# Designing a nanobody against a NinX family phage protein

An isoleucine on a loop, flanked by a phenylalanine and a threonine, is the landmark of this binding site, with several charged side chains nearby. It belongs to the target, a NinX family phage protein from Chromobacterium haemolyticum, and the binder is a nanobody of 121 residues. All structures and binding outcomes here are computer predictions, and none has been measured in an experiment.

Target sequence: MEMNGIETPTLTGAALDYAVAVASGQKNPQPGLDGGCVVSHGHTLHRFCPSTEWAHGGPLLDKFAVSVTPLSDAQWRAEEFITHETALGDEYLVATMRCIVMAELGQIVKVPEQLCRRDST

Starting nanobody: EVQLVESGGGLVQAGGFLRLSCELRGSTFGDSIFAWFRQAPGKEREFVAGMSWSTRYAEFVKGRFTISRDNAKSTVYLQMSSLKPEDTAIYFCARRRPRTKDSPGRSKVYWGRGTQVTVSS

In silico complex, binder last:
């Protein structure tokens, strides 16, 4: 599986979700057939969308001590309590998930090439 | 049982030097995330320095302190120089647990008991 190095502050969508899966210790994170991130739960693969789905992201808020502050109507700043690593995002979960990845994996993360494509249309 | 044991505090003249040590016992040192915090009398505990994939320092440090690690000794250090009376505080070592698959709840932060640093003029 071919991997790309991506700057953590720029992660979005499935690439961000994959990086979060690695950072949070999810089992077997990988590209799904539809281009999203999937993880193993028991013997099956499930969509993992912590950057957009509160049901997936919420448990991570409880697991990681991250504060989130609105900077404007359209920008959020997250800060990890122990390391003081920070991240920005245009949504609460995006800023939070980037911050978790920054604190756990650092400035550049390896992401499967299949997840680095953006939906433009 | 996981424990953090700080040492190296004491009384020192302004402009002086101290090296604080924090030994991790009862757990894997490896990729653990470490930080130093301090608390002066009547003040909130505040971040001093953090170490994950890189190092971060509070603004008031201004190059005077250096966080480092010795993996062979399972120990994190805070090298303090150019000490000022306002650096007088109890210094605490903090460690986040290594990532564990399917860990429920909040990432546990382990705190040492603290070591007193007193800087006289």
């Amino acid at each position: 599986m071919e991997m790309n190095g991506i700057e953590t502050p720029t992660l979005t969508g499935a690439a961000l979700d994959y990086a979060v899966a690695v950072a949070s210790g999810q089992k077997n994170p990988q590209p799904g057939l539809d281009g999203g991130c999937v993880v193993s739960h028991g013997h099956t693969l499930h969509r993992f969308c912590p950057s957009t789905e509160w049901a997936h992201g919420g448990p991570l808020l409880d697991k990681f001590a991250v504060s989130v502050t609105p900077l404007s109507d359209a920008q959020w700043r997250a800060e990890e309590f122990i390391t003081h690593e920070t991240a920005l995002g245009d949504e609460y979960l995006v800023a939070t998930m980037r911050c978790i990845v920054m604190a756990e994996l650092g400035q550049i993360v390896k992401v499967p090439e299949q997840l680095c494509r953006r939906d433009s249309t | 049982e996981v424990q953090l044991v700080e040492s190296g505090g004491g009384l020192v003249q302004a402009g002086g030097f101290l090296r604080l040590s924090c030994e991790l016992r009862g757990s894997t040192f490896g990729d653990s995330i470490f930080a130093w915090f301090r608390q002066a009398p009547g003040k909130e505990r505040e971040f001093v320095a953090g170490m994950s994939w890189s190092t971060r320092y509070a603004e008031f440090v201004k190059g005077r302190f250096t966080i480092s690690r010795d993996n062979a000794k399972s120990t994190v250090y805070l090298q303090m120089s150019s000490l000022k009376p306002e650096d007088t505080a109890i210094y605490f070592c903090a460690r986040r647990r290594p990532r564990t698959k399917d860990s429920p709840g909040r990432s546990k932060v382990y705190w040492g008991r603290g070591t007193q640093v007193t800087v006289s003029s």

Residues are numbered sequentially along each chain, not by an antibody numbering scheme.

In the starting model, the target's Ile82 is surrounded by the binder's Ala35, Phe37 and Val109. Its neighbours Phe81 and Thr83 also meet the binder, largely through aromatic framework residues and the CDR1 and CDR2 loops. The binder's CDR3 reaches across to helical residues of the target, including Ala23, Lys63 and Glu104.

## R96V

The binder's Arg96, in CDR3, forms salt bridges with the target's Glu80 and Glu104. What happens when it becomes valine?

This candidate is predicted to weaken binding relative to the starting design, and it cannot be placed on the target with confidence. A short, uncharged side chain cannot pair with either glutamate, which probably explains the loss.

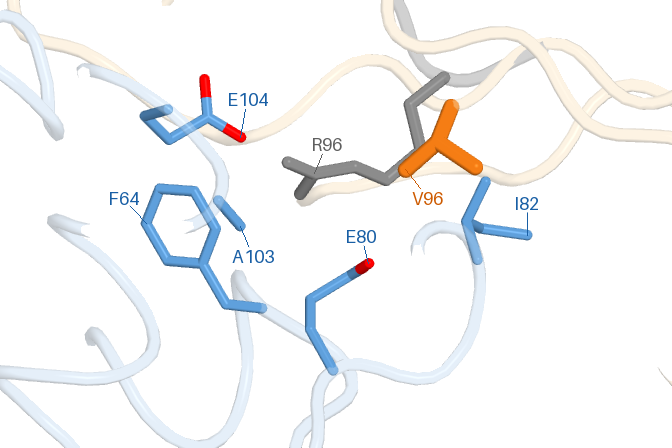
R96V is laid onto the earlier pose near the target's Glu80, Ile82 and Glu104, with the old side chain gray, the new one orange and target residues blue. The close-ups each come from a single predicted structure, whose polar contacts are dashed; the text goes by what most predictions agree on, which may be fewer bonds.

## R56Q

In CDR2, Arg56 lies against the target's His84 and Glu85, hydrogen bonding to the backbone of the first and forming a salt bridge with the second. How does glutamine fare here?

Predicted binding is about unchanged, and the edit is not kept. The candidate's pose is uncertain, so this only tentatively suggests that the charge at position 56 is dispensable.

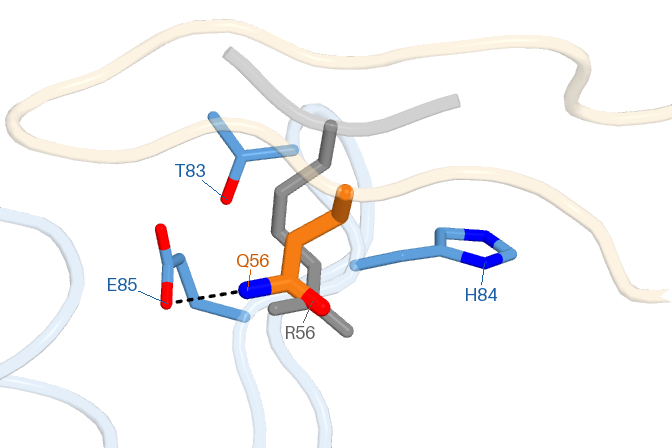
R56Q is shown beside the target's Thr83, His84 and Glu85.

## R99A

Arg99 of CDR3 hydrogen bonds to the backbone of the target's Val22 and rests against Ala23 and Glu104. What does trimming it to alanine do?

The edit is predicted to strengthen binding greatly, and this candidate becomes the best design so far. Ala99 nestles against the target's Ser24 and Phe64, and its backbone hydrogen bonds to Glu104. The binder's Gly105 also gains a backbone hydrogen bond to the target's Lys63. An uncharged, nonpolar side chain plausibly lets the loop settle beside a phenylalanine and a lysine more comfortably than arginine does.

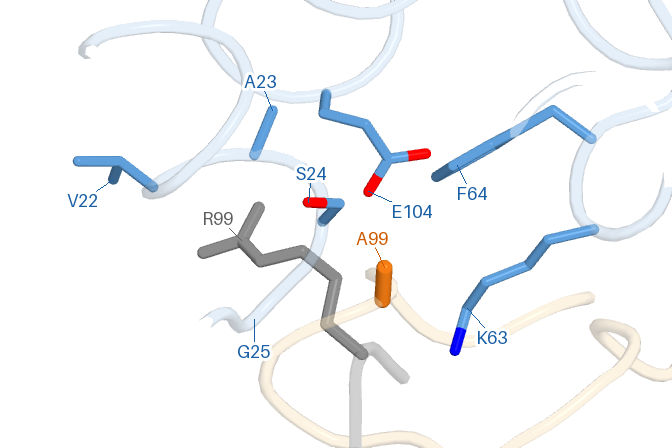
R99A is shown among the target's Val22, Ala23, Ser24, Lys63, Phe64 and Glu104.

## A35L

Ala35, in CDR1, sits against the target's Ile82. What follows from putting the larger leucine there?

Leucine is predicted to weaken binding sharply, leaving no reliable pose, and alanine stays. The likely cause is crowding: the isoleucine already meets several binder side chains, and extra bulk may take the space it needs.

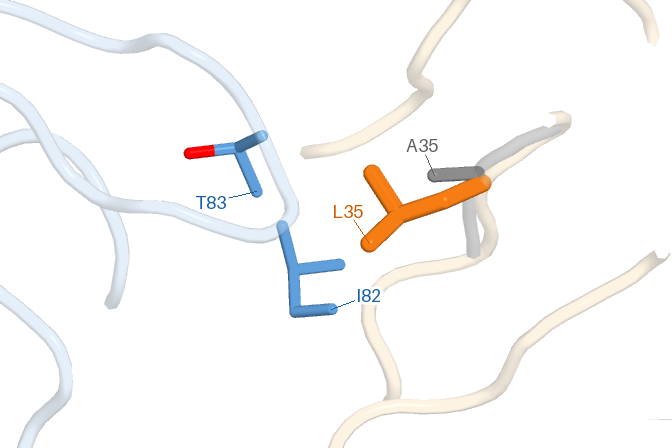
A35L is laid onto the earlier pose beside the target's Ile82 and Thr83.

## G50S

Gly50 in CDR2 only grazes the target's Ile82 and Thr83. How does a serine change things?

It is predicted to strengthen binding and joins R99A in the best design so far. Ser50 lies against Thr83 and hydrogen bonds to its backbone, while the binder's Arg96 now also touches Ile82. In exchange, the binder's Ser52 loses contacts with Thr83 and Glu85, and Trp53 loses one with Glu104. Serine seems small enough to fit while giving the target's backbone a polar partner.

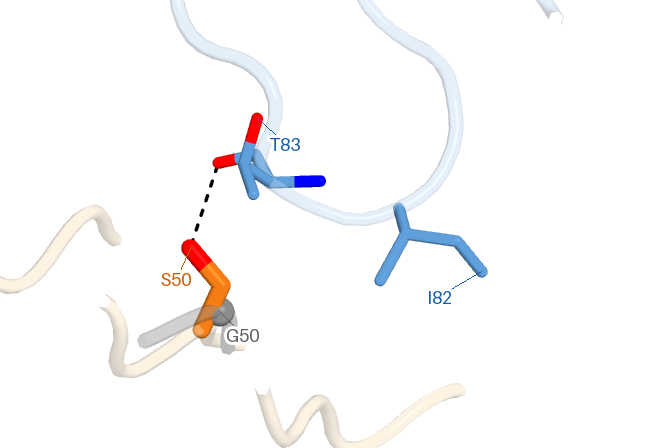
G50S is shown next to the target's Ile82 and Thr83.

## R96N

The binder's Arg96 now touches the target's Ile82 as well as pairing with Glu80 and Glu104. What is the effect of the polar residue asparagine?

The candidate is predicted to weaken binding greatly and is set aside, with no trustworthy pose. Asparagine can form hydrogen bonds, but like valine it lacks arginine's reach and charge, so polarity alone appears insufficient.

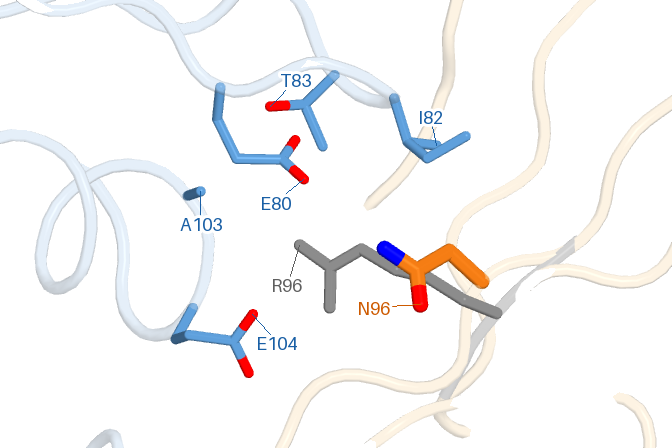
R96N is laid onto the earlier pose near the target's Glu80, Ile82 and Glu104.

## S52G+W53V+P104S

In CDR2, Ser52 brushes the target's Thr83, Glu85 and Ala103, and Trp53 rests on the target's Gly106. In CDR3, Pro104 just reaches the target's Lys63. What happens when they become glycine, valine and serine, respectively?

Together the edits are predicted to strengthen binding, and all three are carried forward. Val53 meets the target's Leu105 and Gly106, Gly52 has no lasting contact, and Ser104 still only skims Lys63. Hydrogen bonds are lost from the binder's Ser54 to Glu85, and from its Gly105 and Ser107 to Lys63. The contacts do not readily explain the gain, and no single edit can take the credit.

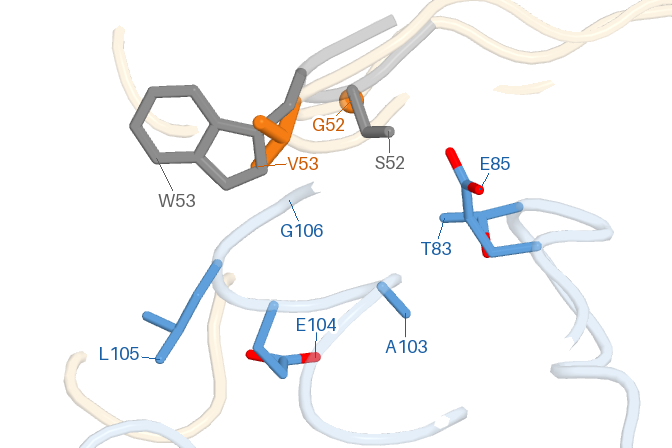
W53V and S52G are shown near the target's Thr83, Glu85, Leu105 and Gly106.

## A99I

The binder's Ala99 touches the target's Phe64 and hydrogen bonds through its backbone to Glu104. Does isoleucine behave differently?

Predicted binding hardly moves, so alanine is retained. Ile99 makes the same contacts. The position evidently has room for more than a methyl group, which suggests that the earlier gain from replacing arginine was not simply about small size.

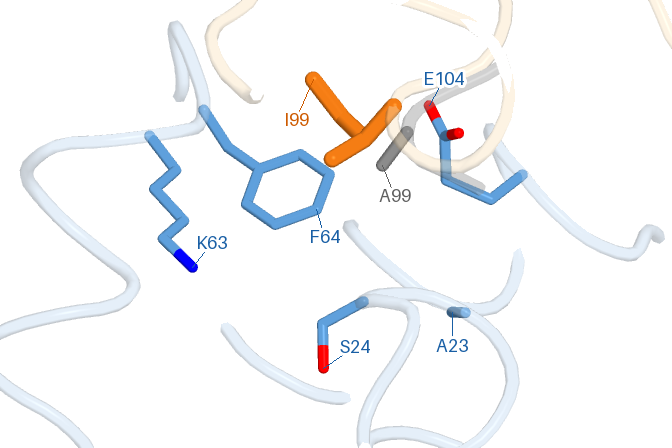
A99I is shown with the target's Ser24, Lys63, Phe64 and Glu104.

## G52S+V53G+A99R

The binder's Gly52 makes no regular contact, Val53 lies on the target's Leu105 and Gly106, and Ala99 meets Phe64 and Glu104. What comes of serine at 52, glycine at 53 and arginine at 99?

This combination is predicted to weaken binding by a wide margin and is dropped. Ser52 makes only glancing contacts, and Gly53 loses those of the valine. Arg99 keeps its hold on Phe64 and Glu104 but presses against the target's Lys63, bringing two positive charges together.

The binder gains contacts from Ser54 to Glu85, Arg56 to His84 and Thr100 to Ala23, evidently without making up the difference. Charge repulsion would fit the R99A result, although the CDR2 edits may share the blame.

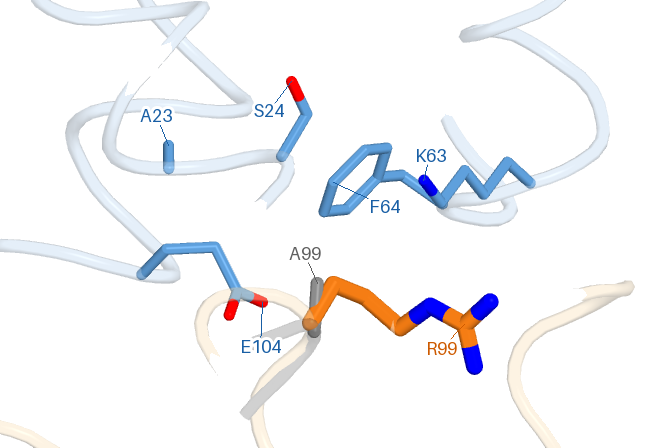
A99R is shown beside the target's Lys63, Phe64 and Glu104.

## A35W+R56Y+T100Y

The binder's Ala35 touches the target's Ile82, Arg56 forms a salt bridge with Glu85, and Thr100 in CDR3 lightly meets Val22, Ala23 and Gly25. How do three aromatic replacements fare?

They are predicted to weaken binding severely, and none is adopted. No dependable pose emerges. Tryptophan at 35 is a reasonable suspect, since even leucine was poorly tolerated there, but the edits cannot be separated.

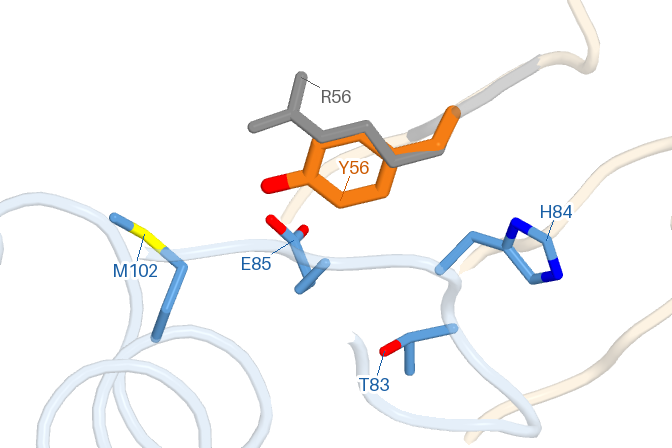
R56Y is laid onto the earlier pose near the target's Thr83, His84, Glu85 and Met102.

## K108R

Lys108 in CDR3 has no consistent contact with the target. What does exchanging it for arginine do?

The prediction is essentially unchanged, and lysine stays. Arg108 finds no steady partner either, as might be expected when one positive residue replaces another outside the contact surface.

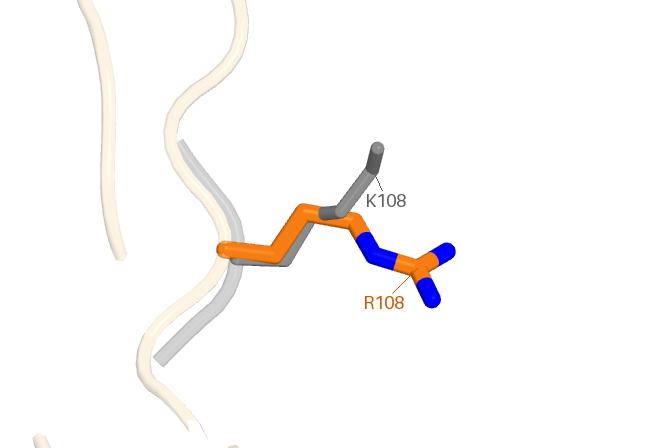
K108R is shown with no target residue close enough to draw.

## P98Y

Pro98 of CDR3 makes only faint contact with the target's Glu104. What happens with tyrosine in its place?

Tyrosine is predicted to strengthen binding, giving a new best design so far. Tyr98 lies against Glu104, and the binder's Ile33 gains contact with Thr83. The backbones of the binder's Asp102 and Ser104 also form hydrogen bonds to the target's Lys63. The ring may supply a broad surface for the glutamate to rest on, and removing proline may let the loop adjust.

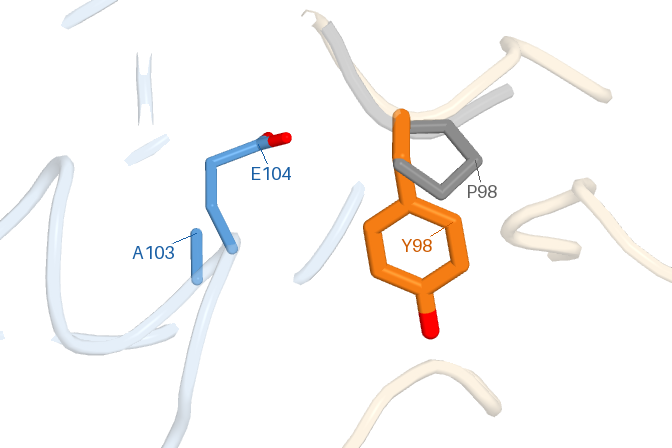
P98Y is shown next to the target's Ala103 and Glu104.

## Y98R

The binder's Tyr98 now rests against the target's negatively charged Glu104. How does arginine compare?

It is predicted to weaken binding, so tyrosine remains. Arg98 hydrogen bonds to the backbone of Glu104 but forms no salt bridge. Backbone hydrogen bonds also appear from the binder's Thr100 to Ala23 and from its Gly105 to Lys63. These additions apparently do not replace the ring's packing.

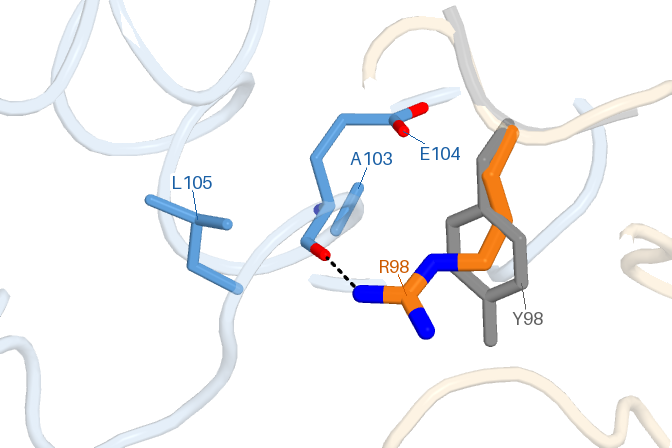
Y98R is shown with the target's Ala103, Glu104 and Leu105.

## R96D

The binder's Arg96 still bridges the target's Glu80 and Glu104 and touches Ile82. What does reversing its charge with aspartate do?

The edit is predicted to weaken binding drastically and is discarded. Its pose is unresolved, but a negative charge between two glutamates would be expected to repel both. Valine, asparagine and aspartate all point to a need for a long, positive side chain.

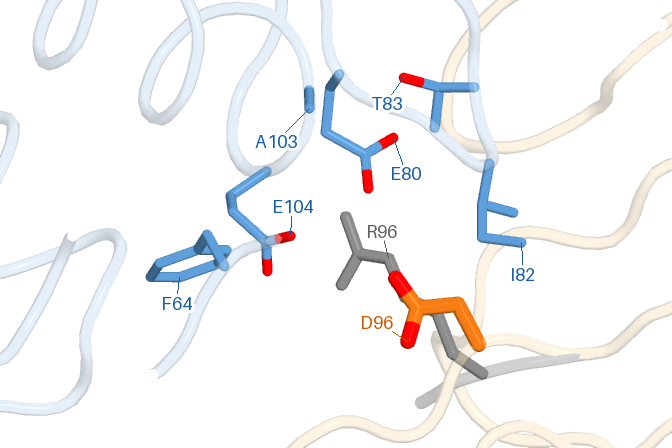
R96D is laid onto the earlier pose near the target's Glu80, Ile82 and Glu104.

## Y98A

What happens when the binder's Tyr98, lying against the target's Glu104, is shortened to alanine?

This candidate is predicted to weaken binding and is not taken forward. Ala98 scarcely reaches Glu104, and the binder's Ala99 loses contact with Ser24. The binder's Thr100 gains packing and a backbone hydrogen bond with Ala23, and its Ser103 meets Gly25. Since alanine and arginine also lack proline's constraint, the advantage of tyrosine probably comes from the ring itself.

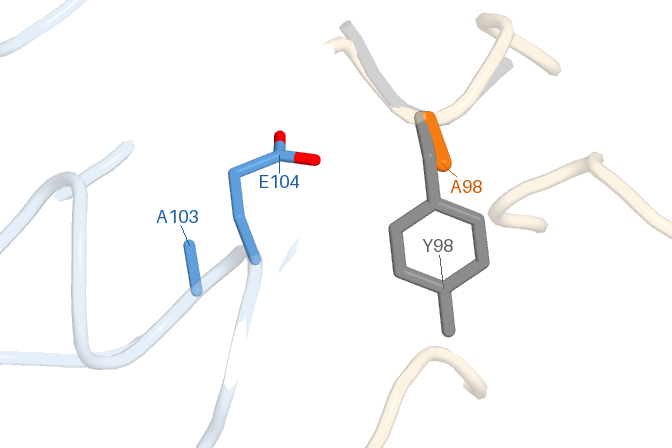
Y98A is shown beside the target's Ala103 and Glu104.

## G105E

The binder's Gly105, in CDR3, skirts the target's Asp62 and Lys63. What difference does glutamate make?

Predicted binding stays about level, and glycine is kept. Glu105 forms a backbone-to-backbone hydrogen bond with Lys63 but no salt bridge, so its side chain appears to add little.

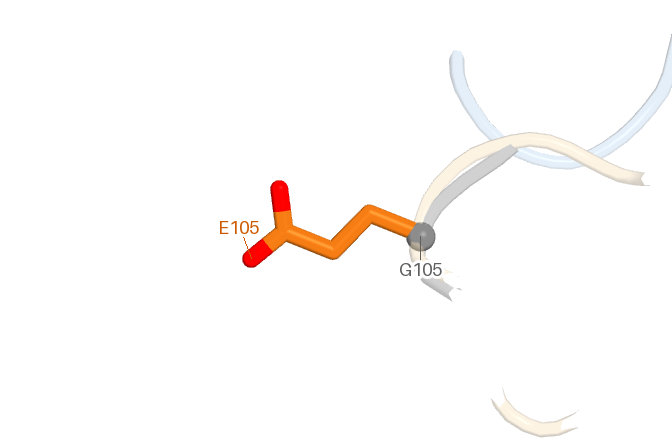
G105E is shown with no target residue near enough to be drawn.

## The resulting design

The best design overall carries G50S+S52G+W53V+P98Y+R99A+P104S. It is predicted to bind far more strongly than the starting nanobody, and its interface is modelled with confidence.

Final nanobody: EVQLVESGGGLVQAGGFLRLSCELRGSTFGDSIFAWFRQAPGKEREFVASMGVSTRYAEFVKGRFTISRDNAKSTVYLQMSSLKPEDTAIYFCARRRYATKDSSGRSKVYWGRGTQVTVSS

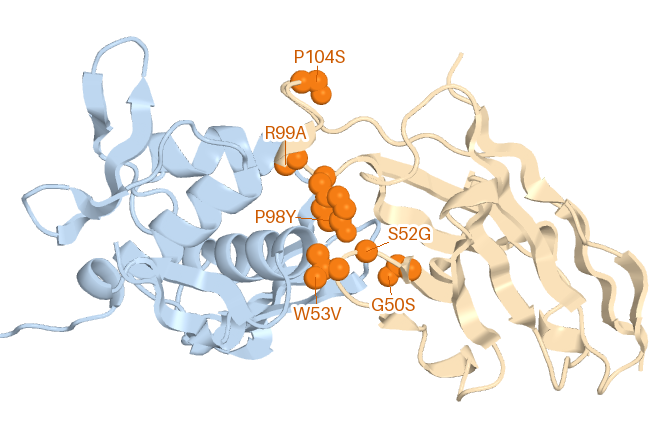
The whole final complex shows the target in pale blue, the binder in pale orange and the side chains that differ from the start as orange spheres.

## What this target wants from a binder

The predictions favor a close, largely hydrophobic fit around the target's Phe81, Ile82 and Thr83. The binder's Ile33, Phe37, Phe47, Val109 and Trp111 supply it, though none was varied. Position 35 is best left as a small alanine, while serine at 50 adds a hydrogen bond to the backbone of Thr83.

Around the target's Glu104, they favor arginine at binder position 96, which also pairs with Glu80, and tyrosine at 98. Position 99 suits a nonpolar side chain, alanine or isoleucine, against the target's Phe64.

At the edges, the binder's Val53 covers the target's Leu105 and Gly106, although it was only tested alongside other edits. Arg56 pairs with Glu85, with uncertain benefit. The later part of CDR3 holds the target's Lys63 mainly through backbone hydrogen bonds, and the binder's Arg106 forms a salt bridge with Asp62. The edits tried at binder positions 105 and 108 make little predicted difference.

The predictions argue against bulk at 35, losing the positive charge at 96, giving up the ring at 98, and arginine at 99. They also caution against judging an edit by added hydrogen bonds alone, since several candidates gain them with no improvement in predicted binding.